# Side-chain preferences of a minibinder against a GGDEF domain-containing protein

The target was a GGDEF domain-containing protein from Nitrospiraceae, possibly a single domain of it. Its site comprised helical surfaces, a strand and neighbouring loops.

Target sequence: MYHEEAFRYLLASEAKRSVRSGYSFKVLLIYSIDKQGLIVHMDRDVVDTVVEALLRAVRETDYIGWYRQGHIVGAVLTVLGQDSEVEVSARIQQRLMDMIRTEVSAEKNSHLQVRICQQHELEGIE

Starting 92-residue minibinder: GREVTYDLRDDKPPPAVKDDLDALRGILFHAIVHFAFDQKDFKGWPDDSDFRSTKEPTRDGDIVTAEKELAGKRYRGTLDLAARTAIVRELN

The two are predicted to dock like this:
């Protein structure tokens, strides 16, 4: 799992190369919210479970790290063809939710958000 | 074989990345994967069977080297941190 600076650098590199190659990428973000919908620090046990779930769900070409240190776990899903983009995203999201449901308490699970974003949608998440 | 040189001079790795061999491995694998796709060595979304074990990256000063097998072809990536270039070459 990459620390924030490394993850952000690899994400920026992927975005630049994807324009050249014609393949797309997606960013998967996982974070906890409070009752007001504000992003809060993730508990260590939740982080460990999320990271373990991601490692089983992503491919070797994908990157896992901190989008925001301690708050937002990210994964860059690389090398997406237009035909496979939806299937890959749905498969990864389903595997992740299934594992989280079994290993994270129902209370913590209800505050956990899983989003799949395109590059332009990331600007709305600080 | 075939090769490409990537110029990194406009996208300098930050200090935390420069000293992190795992992050440097990620840079090299990223470059290798994109080169392989540009060569049209496989089409669509690769599954896990298209990726094989790679040698651990080696570092000698500012030179980082890694190899990876994709779709039955072997590739070598060489990152030169001083020159800020990455070279990817298909191995025979």
């Amino acid at each position: 799992m990459y620390h924030e600076e490394a993850f952000r650098y690899l994400l920026a590199s992927e975005a630049k190369r994807s324009v050249r190659s014609g393949y797309s990428f997606k960013v998967l973000l996982i974070y906890s919210i409070d009752k007001q919908g504000l992003i809060v620090h993730m508990d260590r046990d939740v982080v460990d479970t999320v990271v373990e779930a991601l490692l089983r769900a992503v491919r070797e070409t994908d990157y896992i790290g901190w989008y925001r240190q301690g708050h937002i776990v990210g994964a860059v899903l690389t090398v997406l063809g237009q035909d496979s983009e939806v299937e890959v995203s749905a498969r990864i999201q389903q595997r992740l939710m299934d594992m989280i449901r079994t290993e994270v308490s129902a209370e913590k699970n209800s505050h956990l958000q899983v989003r799949i974003c395109q590059q332009h949608e990331l600007e709305g998440i600080e | 074989g075939r090769e490409v040189t990537y110029d990194l001079r406009d996208d300098k790795p930050p200090p935390a990345v420069k000293d992190d061999l795992d992050a440097l491995r990620g840079i090299l694998f990223h470059a290798i994967v994109h080169f392989a796709f540009d060569q049209k060595d496989f089409k669509g979304w690769p599954d896990d069977s298209d990726f094989r074990s790679t040698k651990e990256p080696t570092r000698d000063g500012d030179i980082v080297t890694a190899e990876k097998e994709l779709a039955g072809k072997r590739y070598r990536g060489t990152l030169d941190l001083a020159a800020r270039t990455a070279i990817v070459r298909e191995l025979n």

All structures were predicted, and the binding outcomes were computed from them rather than measured. Each trial edited the parent, meaning the best binder so far, and was compared with it.

## The second helix and the loop before the first

Trial 1 combined Y6E, in the binder's first strand, with H34K, in its second helix. The starting design could not be placed reliably on the target, so neither original residue had assignable contacts. The edits lowered predicted affinity and were dropped. Placement remained uncertain, leaving no contacts to explain the loss.

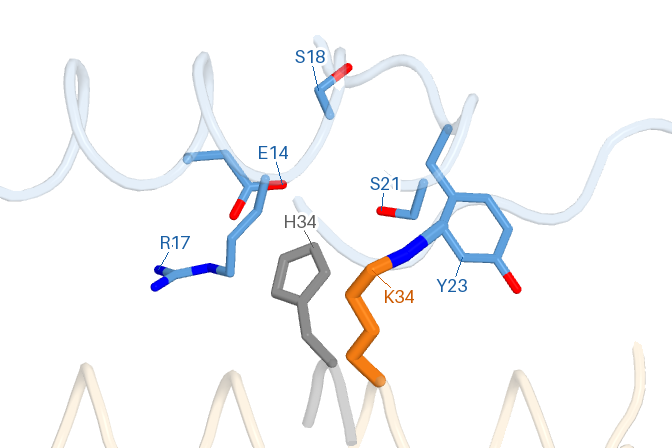
H34K beside target Glu14, Arg17 and Ser21, with the old side chain gray, the new one orange and target residues blue. Only one of the repeated predictions is pictured each time, with dashes for its possible hydrogen bonds; the text counts only contacts that most of the models share.

Trial 2 made A31I in the second helix, where the alanine's contacts were likewise unknown. The result was a better predicted binder, which became the parent. Ile31 only grazed target Arg17, but the complex now had a defined arrangement, perhaps helped by the larger side chain.

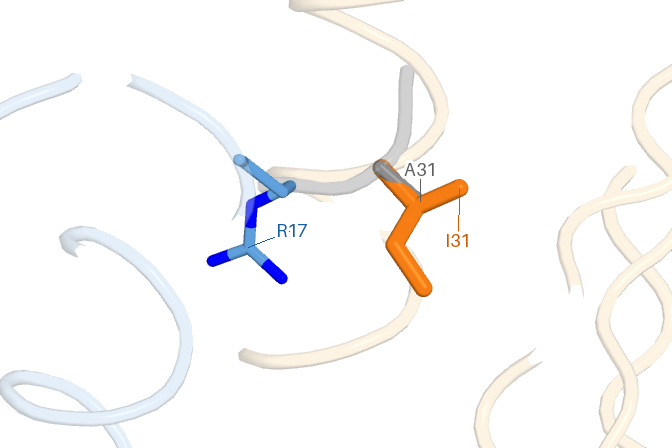
A31I beside target Arg17.

Trial 3 introduced P14M at a loop proline that rested against target Glu5 and Tyr9. This was predicted to weaken binding greatly, and proline was retained. The variant had no reliable placement, suggesting that the rigid ring had shaped the loop to fit the target helix.

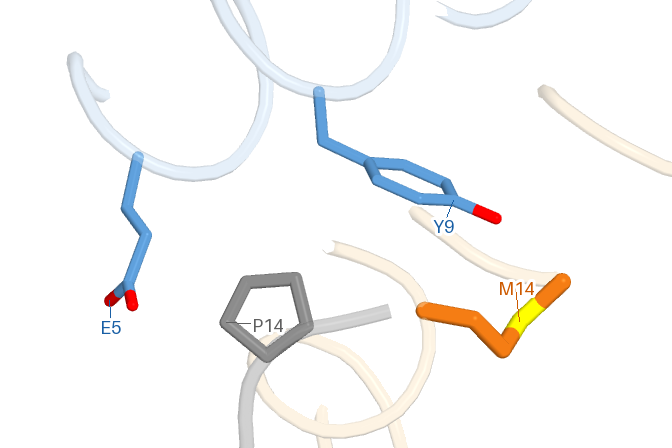
P14M overlaid on the parent's pose, with target Glu5 and Tyr9.

Trial 4 paired P13D with H34A. Loop residue Pro13 lay against target Tyr9, while His34 hydrogen-bonded to target Glu14 and touched Arg17. The pair sharply lowered computed affinity and was discarded. Placement again became uncertain; losing either the proline's rigidity or the histidine's polar contact could have been responsible.

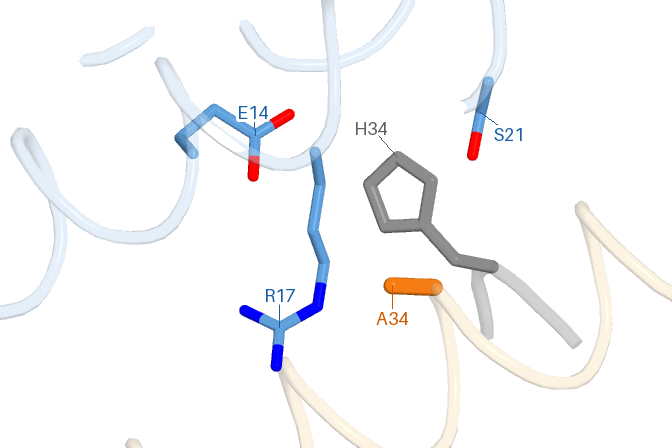
H34A with target Glu14, Arg17 and Ser21.

Trial 5 made G26M and I31E in the second helix, where Gly26 had brushed target Tyr2 and Ile31 target Arg17. A far better predicted binder resulted, and both edits were carried forward. Glu31 formed salt bridges with target Arg17 and Arg20, Met26 lay against target Tyr63, and binder His30 gained contact with Arg17. Charge pairing and added nonpolar contact plausibly both helped, although their shares could not be separated.

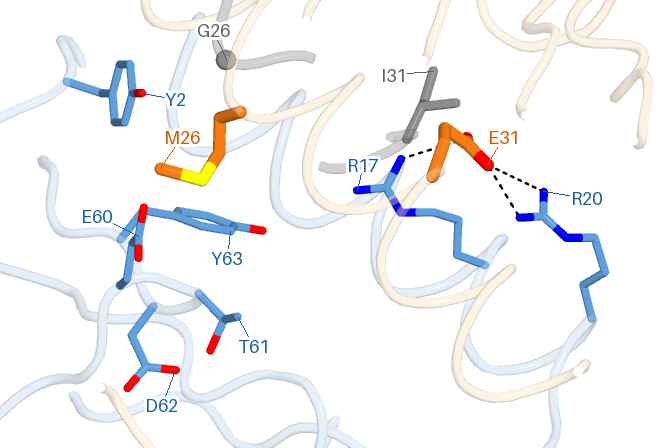
G26M and I31E with target Tyr2, Arg17, Arg20 and Tyr63.

## The second helix and the loop that follows it

Trial 6 combined E31A with W45Y. Glu31 had paired with the target arginines, and loop residue Trp45 had nestled among target Arg59, Val79, Leu80 and Val88. Introducing both was predicted to reduce binding severely, so the parent stood. Tyr45 hydrogen-bonded to target Arg59 and Asp62 and still met nonpolar residues, but Ala31 scarcely reached Arg17. Binder Asp10 and Asp11 also lost hydrogen bonds. The tyrosine's new bonds apparently could not offset these losses.

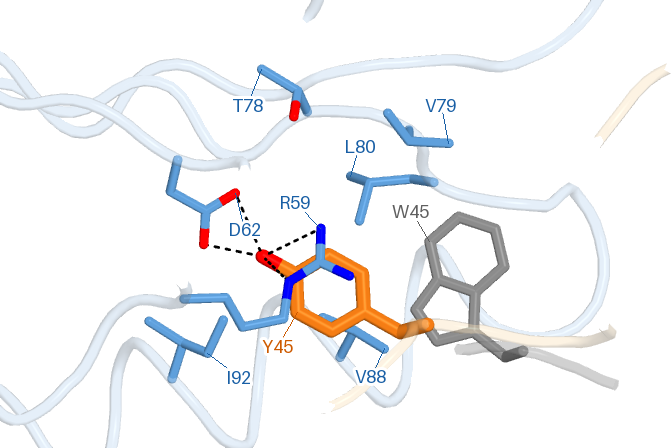
W45Y with target Arg59, Asp62, Val79, Leu80, Val88 and Ile92.

Trial 7 made H30S and K68L. Helical His30 touched target Arg17 and Tyr63 and hydrogen-bonded to Thr78 and the Thr61 backbone; Lys68, in the binder's fourth strand, formed a salt bridge with target Glu60. The edits raised predicted affinity and were both kept. Ser30 hydrogen-bonded to target Glu14 and Arg17, while Leu68 grazed target Thr61, which Met26 now also reached. The small hydroxyl side chain may have suited this charged patch well enough to outweigh contacts lost elsewhere, at target Tyr2, Glu5 and Tyr9, but neither edit was tested alone.

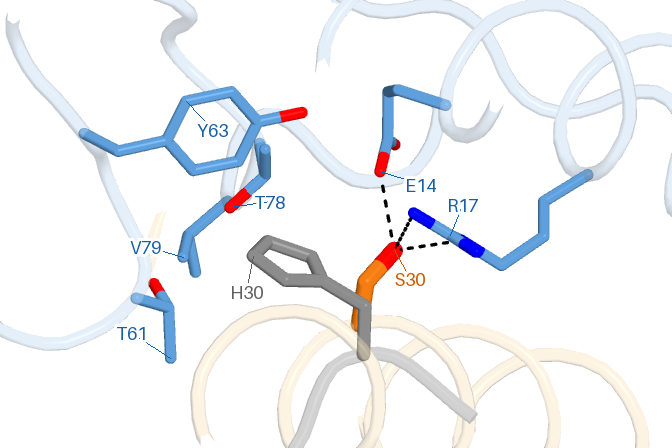
H30S with target Glu14, Arg17, Thr61, Tyr63 and Thr78.

Trial 8 paired I27D with F42L. Helical Ile27 leaned on target Leu10, whereas loop residue Phe42 had no persistent partner. This gave a worse predicted binder, which was set aside. Asp27 still touched Leu10 and added a hydrogen bond to target Tyr9 and a salt bridge to Arg17, but binder Asp11 lost its own bond to Tyr9. Burying a carboxylate beside leucine may have cost more than it returned.

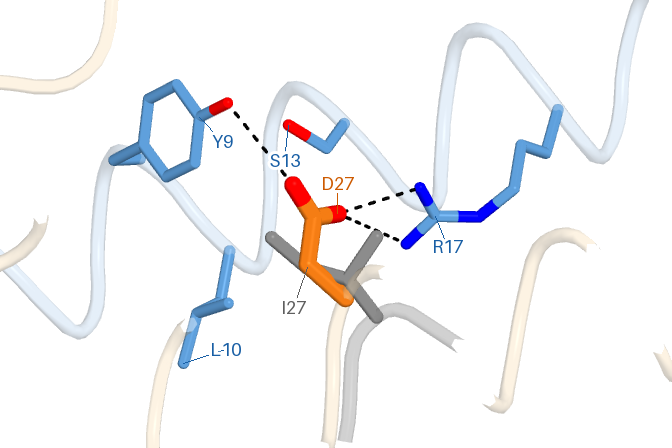
I27D with target Tyr9, Leu10, Ser13 and Arg17.

Trial 9 made F29Y and F37Y in the second helix. Phe29 touched target Glu60 and Thr61; Phe37 lay against target Tyr23 and made a backbone hydrogen bond to it. The edits were predicted to leave binding about the same, and the parent stayed. Tyr29 kept only Glu60, while Tyr37 touched target Tyr23, Val79 and Gly81 without the backbone bond, so gains and losses may have cancelled.

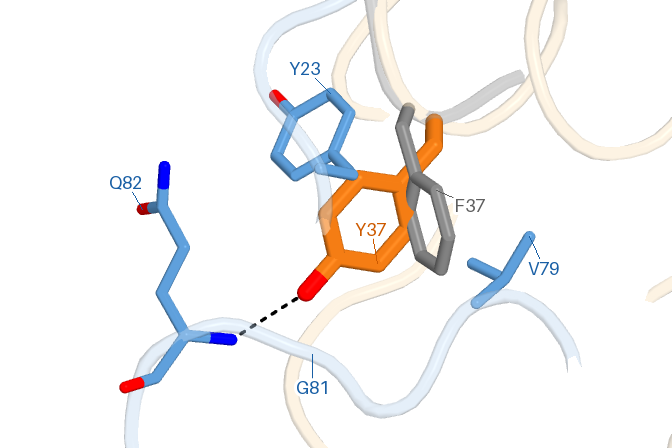
F37Y with target Tyr23, Val79, Gly81 and Gln82.

Trial 10 introduced D38S at a second-helix aspartate that skimmed target Ser21 and Tyr23. Computed affinity was essentially unchanged, and the edit was not adopted. Ser38 still brushed Tyr23, consistent with a peripheral position whose charge mattered little.

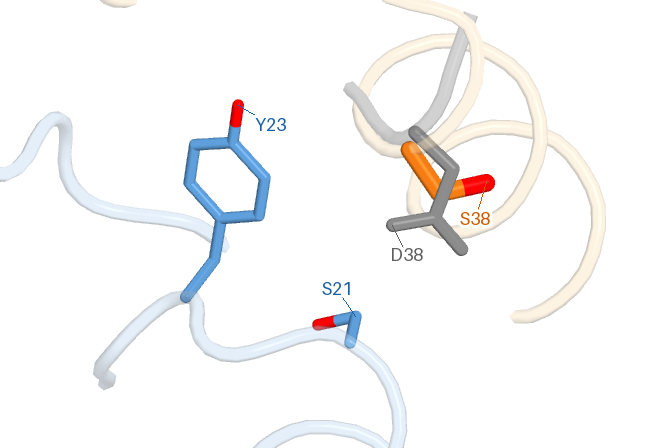
D38S with target Ser21 and Tyr23.

Trial 11 combined E31G with W45L. In this parent, Glu31 bridged target Arg17 and Arg20, and Trp45 contacted target Arg59, Val79, Leu80, Val88 and Ile92. The outcome was a far worse predicted binder, which was rejected. It could not be positioned with confidence. Glycine removed the charge and may have loosened the helix, while leucine probably covered too little of the nonpolar patch.

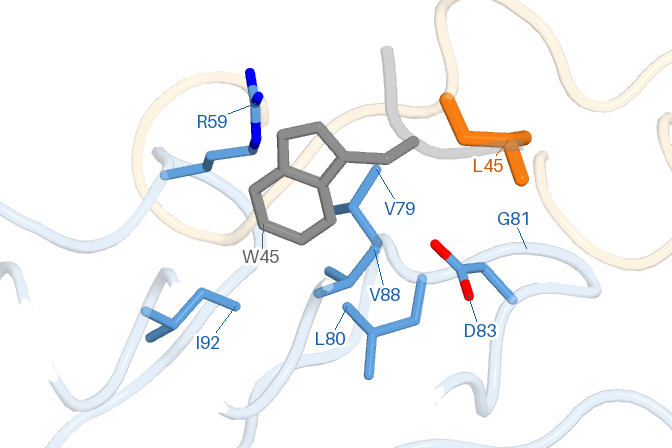
W45L overlaid on the parent's pose, with target Arg59, Val79, Leu80, Val88 and Ile92.

## Around target Arg59 to Thr61 and the helical arginines

Trial 12 made F29R and G44D. Phe29 rested on target Glu60 and Thr61, and loop residue Gly44 had no lasting contact. Introducing the pair left modelled binding about level, so the parent remained. Arg29 formed a salt bridge with Glu60 and hydrogen-bonded to its backbone, while Asp44 found no regular partner. Polar contacts seemed to substitute evenly for the ring.

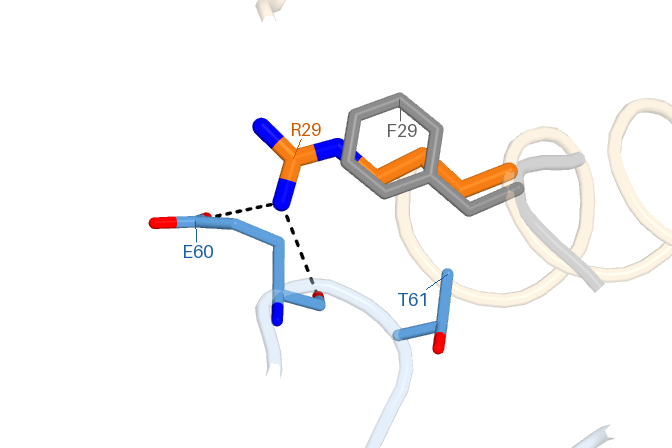
F29R with target Glu60 and Thr61.

Trial 13 paired I27E with P46Y. Ile27 touched target Leu10, and loop residue Pro46 just reached target Arg59. The edits kept predicted affinity roughly constant and were not retained. Glu27 hydrogen-bonded to target Tyr9; Tyr46 bonded to target Arg59 and Asp62 and lay against Val79 and Leu80. Binder Asp11 exchanged its hydrogen bonds to target Tyr9 and Ser13 for a salt bridge with Lys16, suggesting a rearrangement without net benefit.

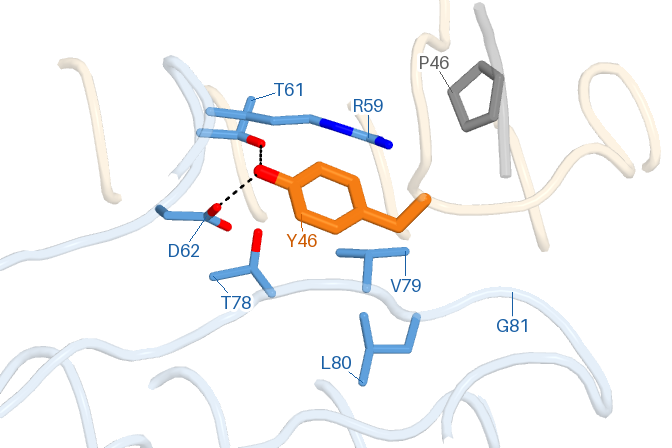
P46Y, with the parent overlaid on the new pose, near target Arg59, Asp62, Val79 and Leu80.

Trial 14 made E31W and W45N, replacing the binder's partners for the helical arginines and for the patch around target Leu80. A much poorer predicted binder resulted and was discarded. Trp31 touched target Arg17 and Arg20 without salt bridges, Asn45 retained only Leu80, and binder Tyr6, Asp10 and Asp11 lost contacts. Bulk probably could not replace charge, nor a small amide the indole, though the effects were confounded.

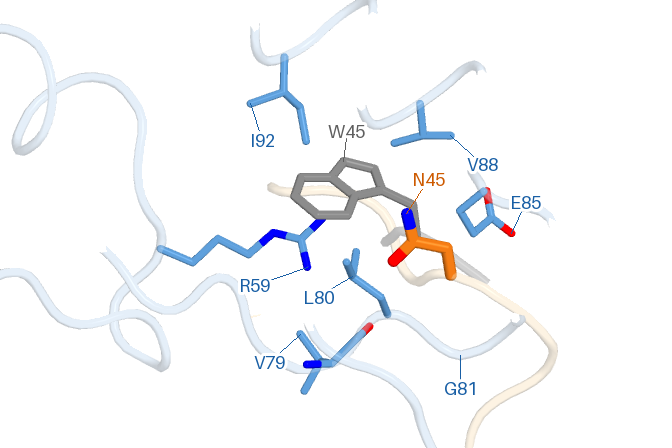
W45N with target Arg59, Val79, Leu80, Val88 and Ile92.

Trial 15 combined E31A with H34A. Glu31 paired with target Arg17 and Arg20, while His34 hydrogen-bonded to target Glu14 and Ser21. Introducing both alanines was predicted to cut binding sharply, and the parent was kept. No dependable placement emerged even with binder Trp45 intact, implying that the tryptophan could not compensate for losing both polar side chains.

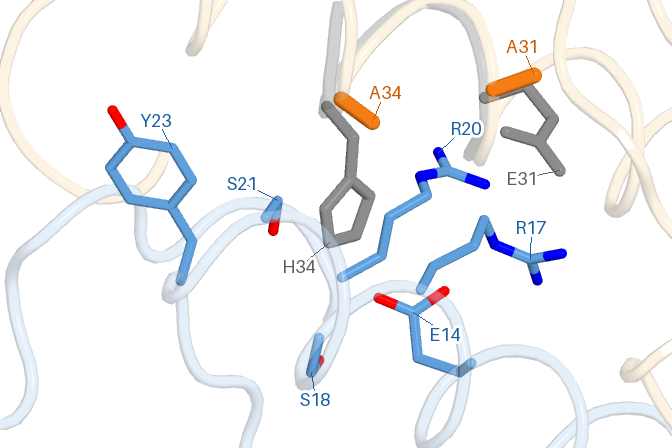
H34A and E31A overlaid on the parent's pose, with target Glu14, Arg17, Arg20 and Ser21.

Trial 16 made F29I and F51Y. Phe29 contacted target Glu60 and Thr61, and Phe51, in the binder's second strand, also met Thr61. The edits left computed affinity much as it was and were not carried forward. Ile29 kept Thr61, Tyr51 touched both target residues, and binder Arg25 gained a salt bridge with Glu60. This loop appeared to accept several arrangements equally.

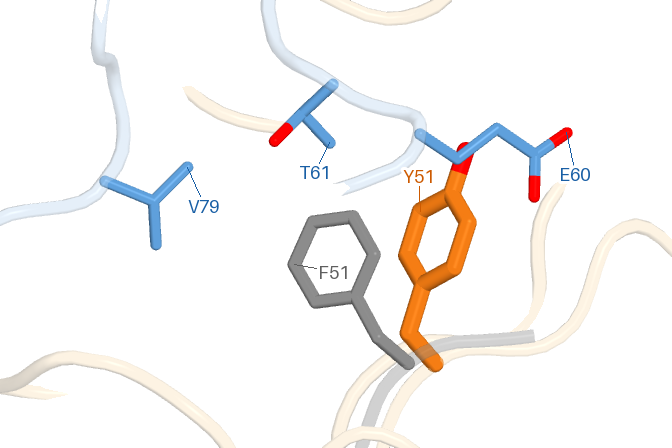
F51Y with target Glu60, Thr61 and Val79.

## The first helix and contacts with the target loops

Trial 17 paired V17M with P46Q. Val17, in the first helix, sat against target Ala6 and Tyr9, and Pro46 grazed target Arg59. This produced a worse predicted binder, which was dropped. Met17 additionally reached target Leu10, Gln46 brushed target Ser84, and binder Phe37 lost its backbone bond to target Tyr23. Despite gains elsewhere, the flexible methionine may have fitted less well than compact valine.

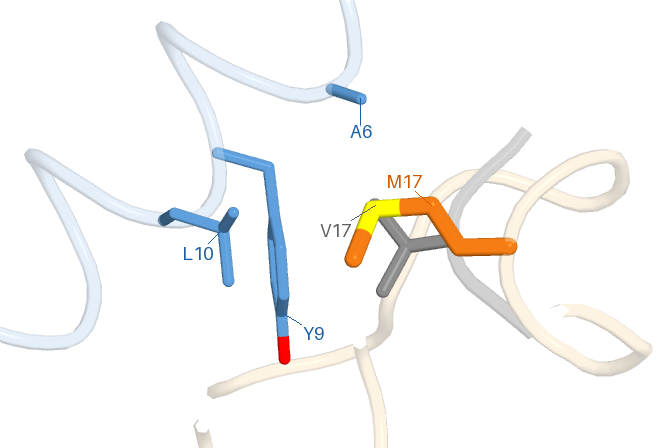
V17M with target Ala6, Tyr9 and Leu10.

Trial 18 introduced F29K alone, replacing the ring that lay on target Glu60 and Thr61. Binding was predicted to stay about the same, and the parent stood. Lys29 formed a salt bridge with Glu60, apparently an even trade, as with arginine earlier.

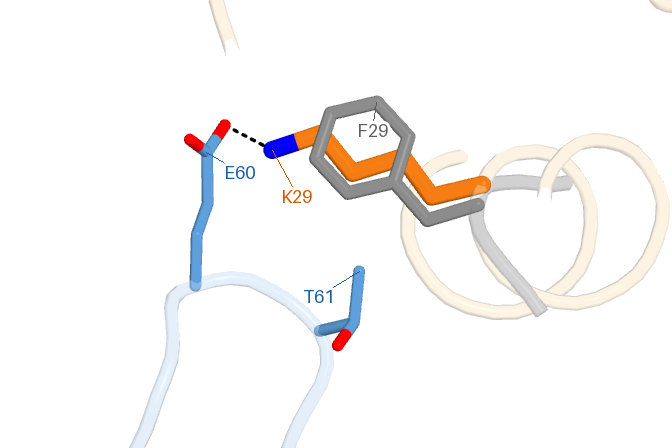
F29K with target Glu60 and Thr61.

Trial 19 made A16N and V17M in the first helix, where Ala16 lightly touched target Glu5 and Val17 met target Ala6 and Tyr9. The edits lowered predicted affinity and were rejected. Asn16 held no stable contact, and Met17 again extended to target Leu10. The repeated loss cast suspicion on methionine, although it was never isolated and the contacts offered no clear cause.

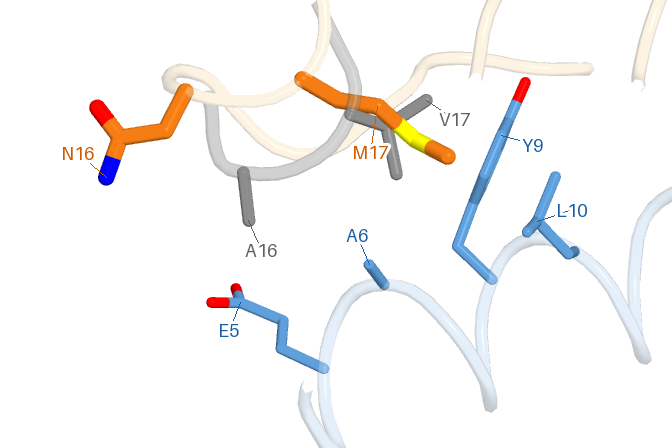
V17M and A16N with target Glu5, Ala6, Tyr9 and Leu10.

## The interface as a whole

The best design came from trial 7 and carried G26M, H30S, A31E (by way of isoleucine) and K68L. Its interface was modelled with confidence, and its predicted binding was far better than that of the starting design.

Final sequence: GREVTYDLRDDKPPPAVKDDLDALRMILFSEIVHFAFDQKDFKGWPDDSDFRSTKEPTRDGDIVTAELELAGKRYRGTLDLAARTAIVRELN

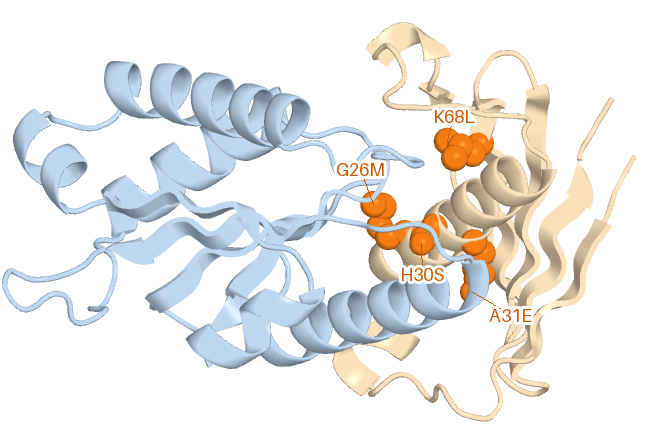
The final complex, with the target pale blue, the binder pale orange and side chains differing from the start as orange spheres.

The predictions favored a polar face on the binder's second helix: glutamate at 31 for target Arg17 and Arg20, serine at 30 for target Glu14 and Arg17, and histidine at 34 for target Glu14 and Ser21. They also favored tryptophan at 45 on the patch formed by target Val79, Leu80, Val88 and Ile92, and methionine at 26 against target Thr61 and Tyr63. Near target Tyr9 and Leu10, the preferred binder residues were prolines at 13 and 14, valine at 17 and isoleucine at 27. Apart from Pro14, these preferences were inferred from paired edits.

Binder position 29 tolerated aromatic, aliphatic and basic side chains, and position 38 accepted serine. The changes to avoid, by these predictions, were removing the charge at 31, shrinking Trp45 or His34 and replacing Pro13 or Pro14, with plain but smaller losses accompanying methionine at 17 and aspartate at 27. Additional contacts alone did not ensure stronger predicted binding.